Biochemist: Which surface of the target, a bacterial type 12 methyltransferase, does this 78-residue minibinder cover?

The target is: MHTGRPAPIVSSVPVRLSPRLSAIVNALPLQPHSRVLEIGCGPGAAARAVAGRLTTGHILAVDRSATAVAQARAAAAEEIGSGRMSVRQVAAEGFVLQPDEEPFDLVFAVRVGALDGRHPEAGERVLRRLGRATTADARLFVDGGDPLRELLIPRPESPDEI

The starting binder is: PPPPLTEDDNAELQEIYFEANELDDDLNPVVDVVARASVRVLRGEGTPEETEVARRFFALLAKDPELAEQFRRAARAL

Folding the sequences together gives this model.
């Protein structure tokens, strides 16, 4: 007679991704414990796919659009209910960690104009916010590379390295 | 009641958001960008990109009454 270990509960409907978004998510250096921040999540498809690859980690998906956030919350009810994902309405320039949040170790953004060079002053403000919200080893990726391009996160304790 | 968006519809909505971000600075809410594109298309001033984004978005509005209401609200503000 075996006293049981509980069976793992595996419950997931595969997230449908376009080929573009699938390539991006597959290229991210995800670990099962990653704490991930997505900027400009839109309706949440990338965040849901990332959440499906996490076990002890978490993805926070942010967007300034109330419409996008409402759609992301509706689509991601399972991922949110499992604790692997959360969604927040906030502009990237205003992002701060909540008092009980651990810093993020991976940040990505897809088709976000504040981070693609179109708005360098807004981009600088976003990067400073990320420097305060991320671990010292955190990495930031955007699209437009092969398929990703890495950006440097300026850190507050390295004043001349920005 | 209409069925919720399918997983394919959610993927399509994500691609529409990407294309809308290309039409504008991405500092504006995406629904407002799509609404402006739609007005330009109705005036005969839409670019091919604006026309395609608007067409794809309207197909999803037929399936999602809450998204349709959010769009109507944004369009009234224009």
């Amino acid at each position: 007679m075996h006293t049981g270990r509980p069976a793992p509960i595996v419950s997931s409907v595969p997230v449908r991704l376009s080929p573009r978004l699938s390539a991006i998510v597959n290229a991210l250096p995800l670990q099962p414990h990653s704490r991930v921040l997505e900027i400009g999540c839109g309706p949440g498809a990338a965040a849901r796919a990332v959440a499906g690859r996490l076990t002890t980690g978490h993805i926070l998906a942010v967007d300034r659009s109330a419409t996008a956030v409402a759609q992301a919350r509706a689509a991601a009810a399972e991922e949110i209910g499992s604790g692997r994902m959360s969604v927040r309405q906030v502009a990237a320039e205003g992002f701060v960690l909540q008092p009980d949040e651990e810093p993020f170790d991976l940040v990505f953004a897809v088709r976000v104009g504040a981070l693609d060079g179109r708005h360098p002053e807004a981009g600088e403000r976003v990067l400073r916010r990320l420097g305060r919200a991320t671990t010292a080893d955190a990495r930031l990726f955007v699209d437009g590379g092969d398929p990703l391009r890495e950006l440097l996160i300026p850190r507050p304790e390295s004043p001349d390295e920005i | 009641p209409p069925p919720p968006l399918t997983e394919d519809d959610n993927a399509e909505l994500q691609e529409i958001y990407f294309e809308a971000n290309e039409l504008d600075d991405d500092l504006n809410p995406v629904v407002d960008v799509v609404a402006r594109a739609s007005v330009r298309v109705l005036r005969g001033e839409g670019t091919p990109e604006e026309t395609e984004v608007a067409r794809r978005f309207f197909a999803l509005l037929a399936k999602d009454p809450e998204l349709a209401e959010q769009f109507r609200r944004a369009a009234r503000a224009l």

Structural biologist: It covers a patch of loops and helices rich in arginine. All structures and binding effects discussed here are computed, not measured.

The binder's first helix lays Leu13, Gln14 and Tyr17 against target Pro43, while its acidic residues pair with target Arg16, Arg20, Arg48 and Arg111. The following loop reaches target Arg64, Arg118 and His119, and the fourth helix meets target Thr67.

Biochemist: With the starting binder as the reference, what does E7D do in the first trial?

Structural biologist: It is predicted to leave binding about the same. The shorter acid, in the first helix, keeps the salt bridge to target Arg48, so either length seems to serve. Glu7 stays.

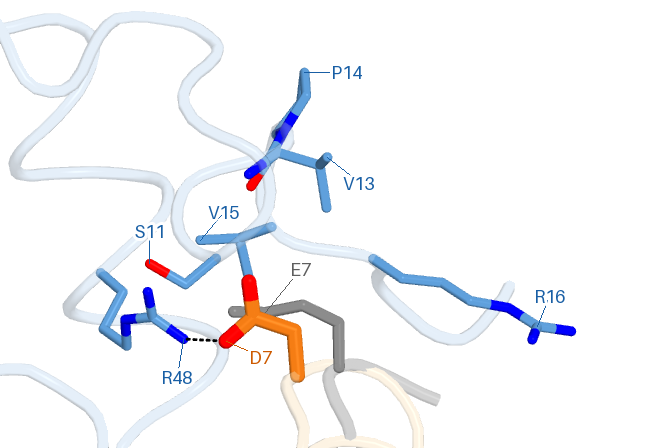
E7D near target Val13, Arg16 and Arg48, with the old side chain gray, the new one orange and target residues blue. Here and below, any dashes link polar atoms that lie close in one sampled model; a bond that most other predictions lack is treated as absent in the text.

Biochemist: What about F57Y, in the third helix?

Structural biologist: This mutation is predicted to strengthen binding, and the variant becomes the reference. Phe57 has no lasting target contact, whereas tyrosine, with its added hydroxyl, just reaches target Gln71. The benefit may be indirect: among other shifts, binder Asp25 gains a hydrogen bond to target His119, though binder Glu19 loses its salt bridge to target Arg20.

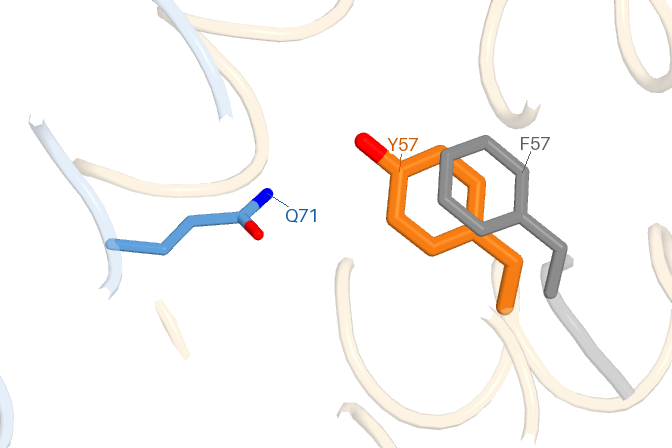
F57Y beside target Gln71.

Biochemist: And D25I, in the loop after the first helix?

Structural biologist: Predicted binding weakens sharply. Asp25 forms a salt bridge with target Arg118 and hydrogen-bonds to and rests against His119. Isoleucine can supply neither polar interaction, which is a likely cause, although the variant has no reliable pose to inspect.

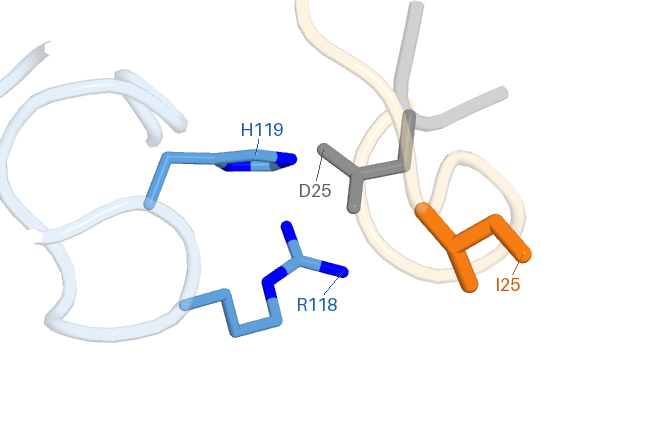
D25I with target Arg118 and His119.

Biochemist: Back in the first helix, how does E15H fare?

Structural biologist: It is predicted to weaken binding greatly. Glu15 lies against target Ser18 and hydrogen-bonds to it. With histidine the binder cannot be placed confidently; perhaps a mostly neutral ring suits this arginine-rich area less than a flexible acid.

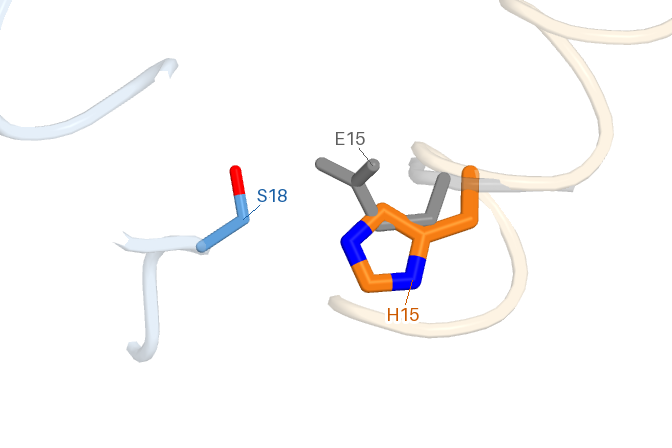
E15H next to target Ser18.

Biochemist: What happens with Q70E, in the fourth helix?

Structural biologist: Binding is predicted to weaken. Gln70 rests on target Ala70, while glutamate only grazes target Thr67. Binder Asp32 and Leu67 also lose packing, and Asp25 loses its salt bridge. Negative charge may be unwelcome beside this uncharged stretch of target helix.

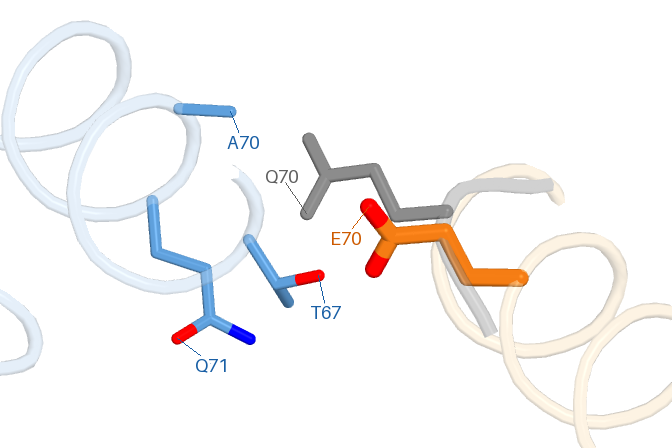
Q70E with target Thr67, Ala70 and Gln71.

Biochemist: And L13N, in the first helix?

Structural biologist: A large loss of binding is predicted. Leu13 sits against target Pro43 and Gln71, and the variant's placement is uncertain. Asparagine is probably too polar to replace leucine against a proline ring.

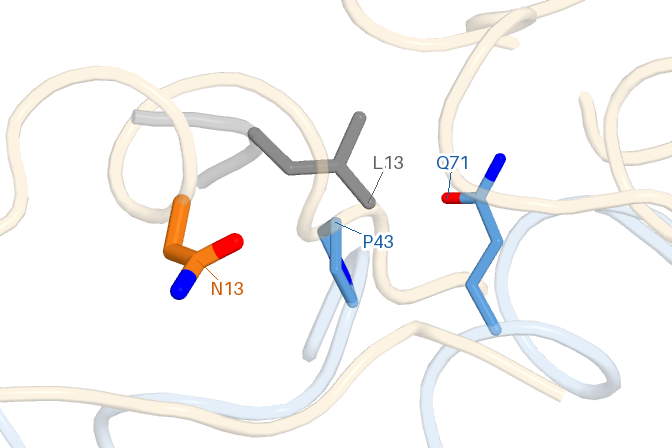
L13N laid onto the earlier design's pose, with target Pro43 and Gln71.

Biochemist: What does Y57W do?

Structural biologist: It is predicted to weaken binding. Tryptophan gives up the light touch on target Gln71, and hydrogen bonds disappear from binder Gln14 to target Gly44 and from binder Asp25 to target His119. The bulkier ring may alter how the binder seats.

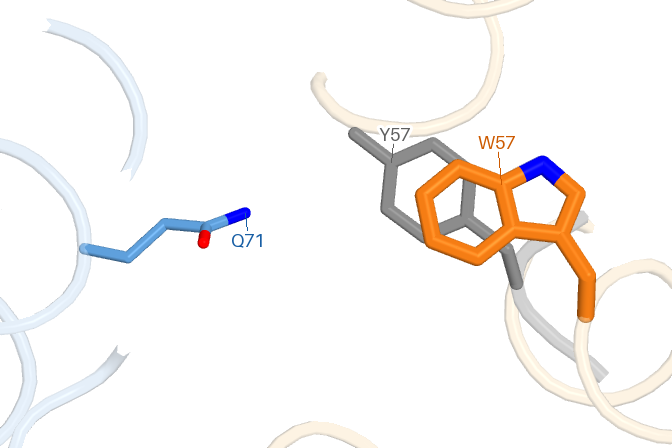
Y57W beside target Gln71.

Biochemist: And Y57N at the same position?

Structural biologist: That is predicted to weaken binding severely, leaving no dependable pose. Tyr57 hardly meets the target, so its ring may mainly support the binder's own structure, with tyrosine fitting best of those tried.

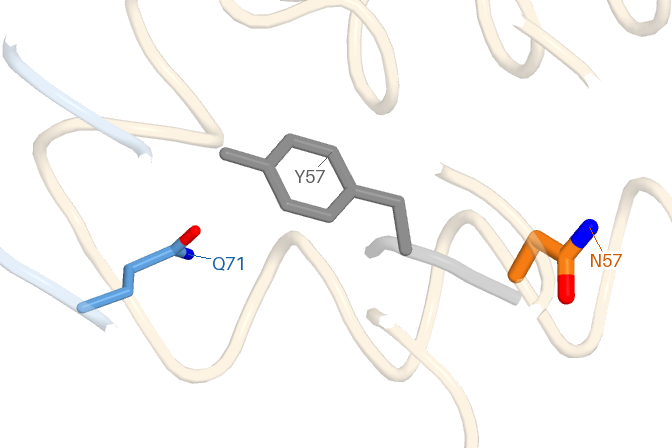
Y57N near target Gln71.

Biochemist: How does Q70N compare with the reference?

Structural biologist: Predicted binding is essentially unchanged, so Gln70 stays. Asparagine trades packing on target Ala70 for a faint contact with Gln71. Losing that packing alone therefore seems not to explain the glutamate result.

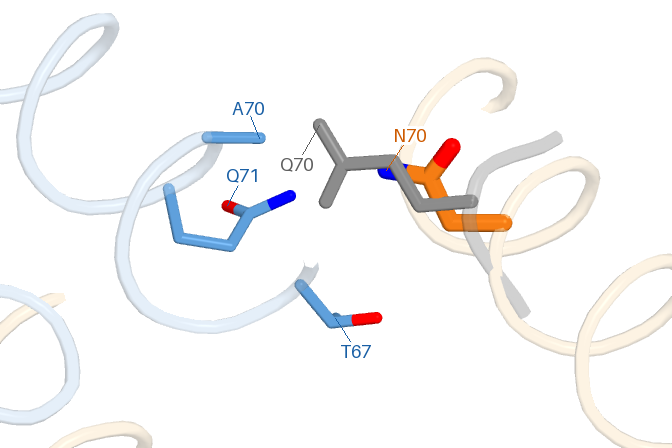
Q70N with target Thr67, Ala70 and Gln71.

Biochemist: What about D25N?

Structural biologist: It is predicted to weaken binding. Asparagine hydrogen-bonds to target Arg118, but the salt bridge and the contacts with target His119 go. Taken with isoleucine, this suggests that polarity does part of the job and negative charge adds to it.

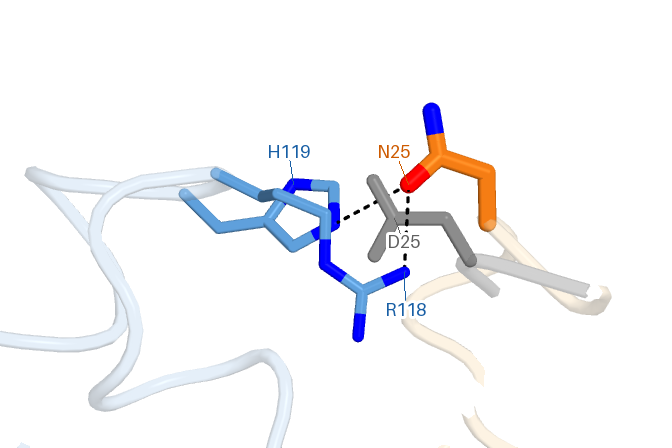
D25N with target Arg118 and His119.

Biochemist: And L27F, in the same loop?

Structural biologist: Binding is predicted to hold about level, and Leu27 stays. Leucine touches target His119, and its backbone hydrogen-bonds to target Arg64. Phenylalanine spreads over target Arg64, Ala114, His119 and Ala122, but that backbone bond is lost, as is binder Asp25's bond to His119. The changes may cancel.

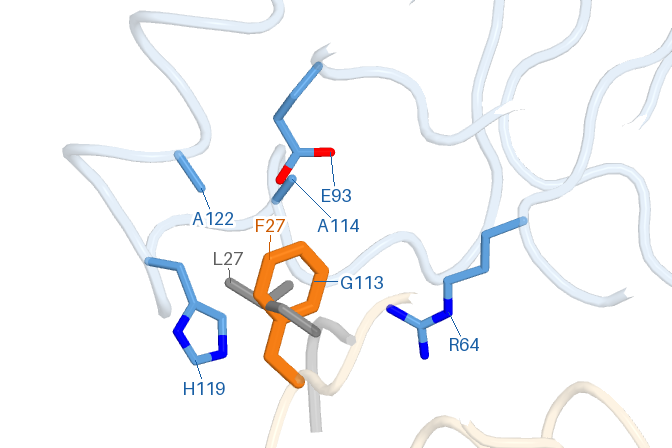
L27F among target Arg64, Ala114, His119 and Ala122.

Biochemist: What comes of Q14K, in the first helix?

Structural biologist: Much weaker binding is predicted, with no trustworthy pose. Gln14 nestles against target Leu21 and Ala45 and hydrogen-bonds to the backbone of Gly44 and Ala45. An amide can both donate and accept hydrogen bonds; lysine's side chain only donates, and probably brings charge into a confined spot.

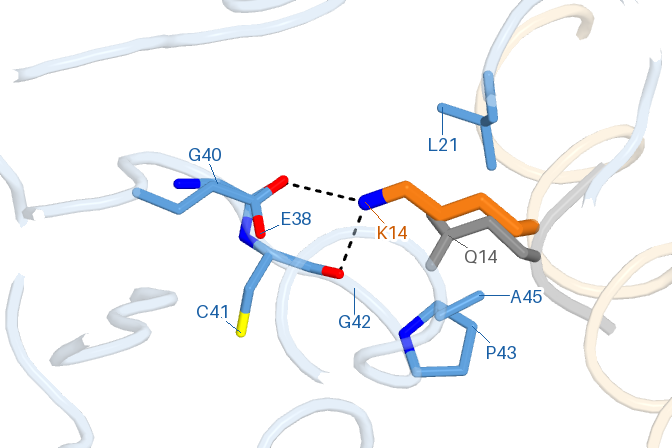
Q14K with target Leu21, Gly42, Pro43 and Ala45.

Biochemist: And the Q70R trial?

Structural biologist: It is predicted to strengthen binding, so Arg70 joins Tyr57 in the reference. Arginine keeps the contact with target Ala70, lies against Thr67 and hydrogen-bonds to Gln71, although binder Leu67 leaves that glutamine. Its length and hydrogen-bond donors plausibly let it span this helix face.

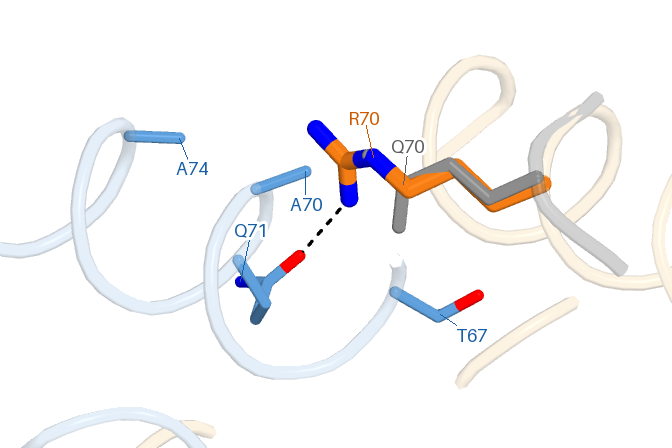
Q70R with target Thr67, Ala70, Gln71 and Ala74.

Biochemist: What does V34L do, in the second helix?

Structural biologist: The prediction is weaker binding. Neither side chain touches the target consistently, so direct contacts do not explain it. The larger residue may shift its neighbours: binder Val31 replaces Asp32 on target Thr67, and binder Gln14 loses its bond to target Gly44.

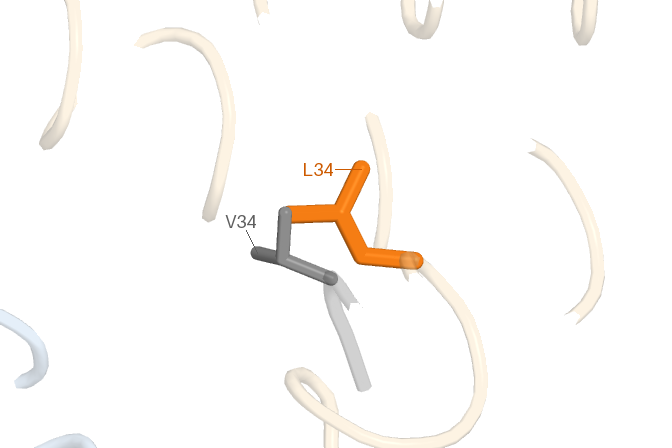
V34L, with no target residue close enough to be drawn.

Biochemist: How about F18D, in the first helix?

Structural biologist: It is predicted to weaken binding greatly against this reference. Phe18 covers target Arg20, Leu21, Val110 and Arg111, and the variant cannot be placed reliably. Losing the ring's nonpolar packing is a plausible cost in this setting.

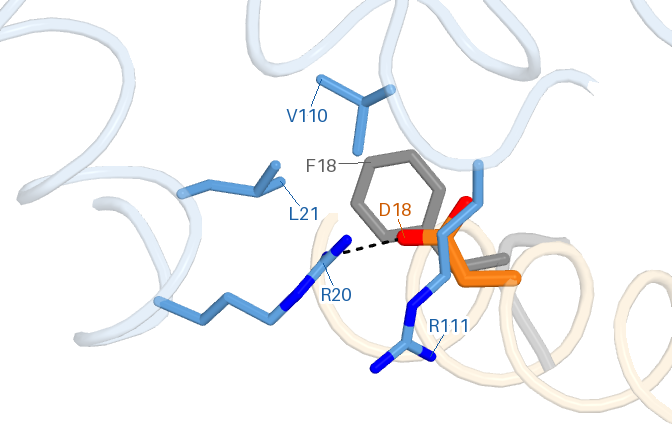
F18D with target Arg20, Leu21, Val110 and Arg111.

Biochemist: And V33P, in the second helix?

Structural biologist: Binding is predicted to strengthen, and Pro33 is carried forward. Valine makes no persistent contact, and proline only brushes target Arg64. Neighbouring binder Asp32, however, gains packing and a hydrogen bond with target Ser65, while binder Arg70 comes off target Thr67. Proline restricts the backbone and often suits the start of a helix, so it may help position Asp32.

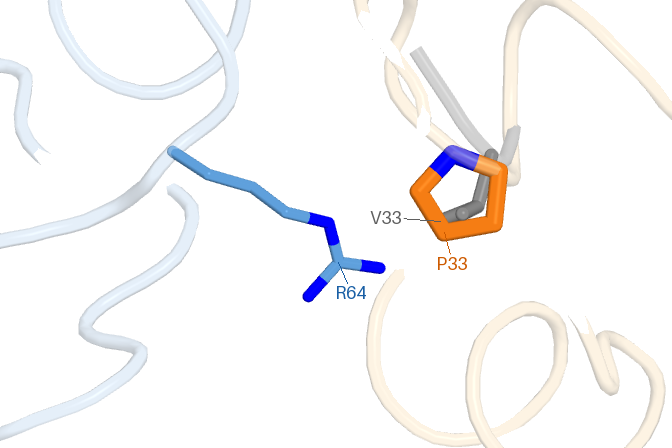
V33P near target Arg64.

Biochemist: What does F18D do on this reference?

Structural biologist: Here it is predicted to strengthen binding, and it is kept. In this reference Phe18 touches target Leu21, Val110 and Arg111, but no longer Arg20. Aspartate gives up Leu21 and Val110, rests against both arginines and forms a salt bridge with Arg20; binder Ala11 also gains contact with target Leu17.

The two F18D trials differ only by V33P. Proline may steady the binder enough to make the ring dispensable, though the contacts do not establish that.

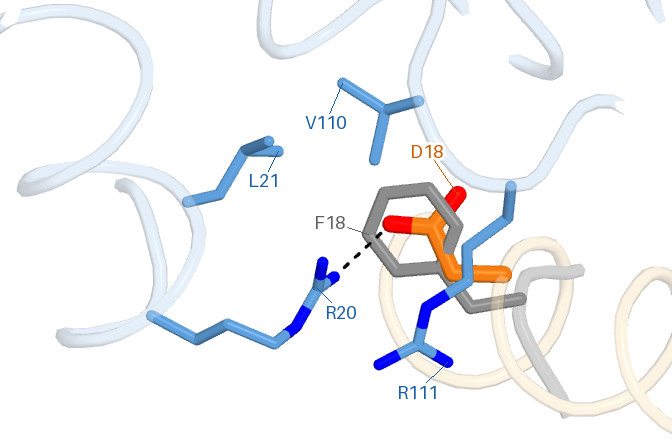
F18D in the Pro33 binder, with target Arg20, Leu21, Val110 and Arg111.

Biochemist: Which design is best overall?

Structural biologist: The one carrying F18D/V33P/F57Y/Q70R. It is predicted to bind far more strongly than the start, with a confidently modelled interface.

Its sequence is: PPPPLTEDDNAELQEIYDEANELDDDLNPVVDPVARASVRVLRGEGTPEETEVARRYFALLAKDPELAERFRRAARAL

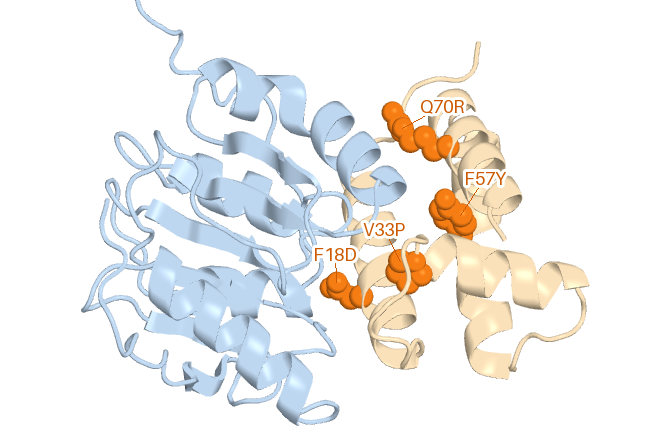
The whole final complex, with the target pale blue, the binder pale orange and side chains that differ from the start as orange spheres.

Biochemist: So what does this target want from a binder?

Structural biologist: The predictions favor a first helix with nonpolar Leu13 on target Pro43, the Gln14 amide on the backbone of target Gly44 and Ala45, and Glu15 at target Ser18. They favor acids facing the target's arginines, notably binder Asp25 at Arg118, with either acid serving at binder position 7. Binder position 70 does best with arginine, reaching target Ala70 and Gln71. Binder Tyr57 and Pro33 appear to help mostly indirectly.

In the binder, the predictions argue against asparagine at 13, lysine at 14, histidine at 15, removing the charge at 25, leucine at 34, tryptophan or asparagine at 57, and glutamate at 70. Position 18 depends on context: phenylalanine is favored alongside Val33, and aspartate once Pro33 is in place.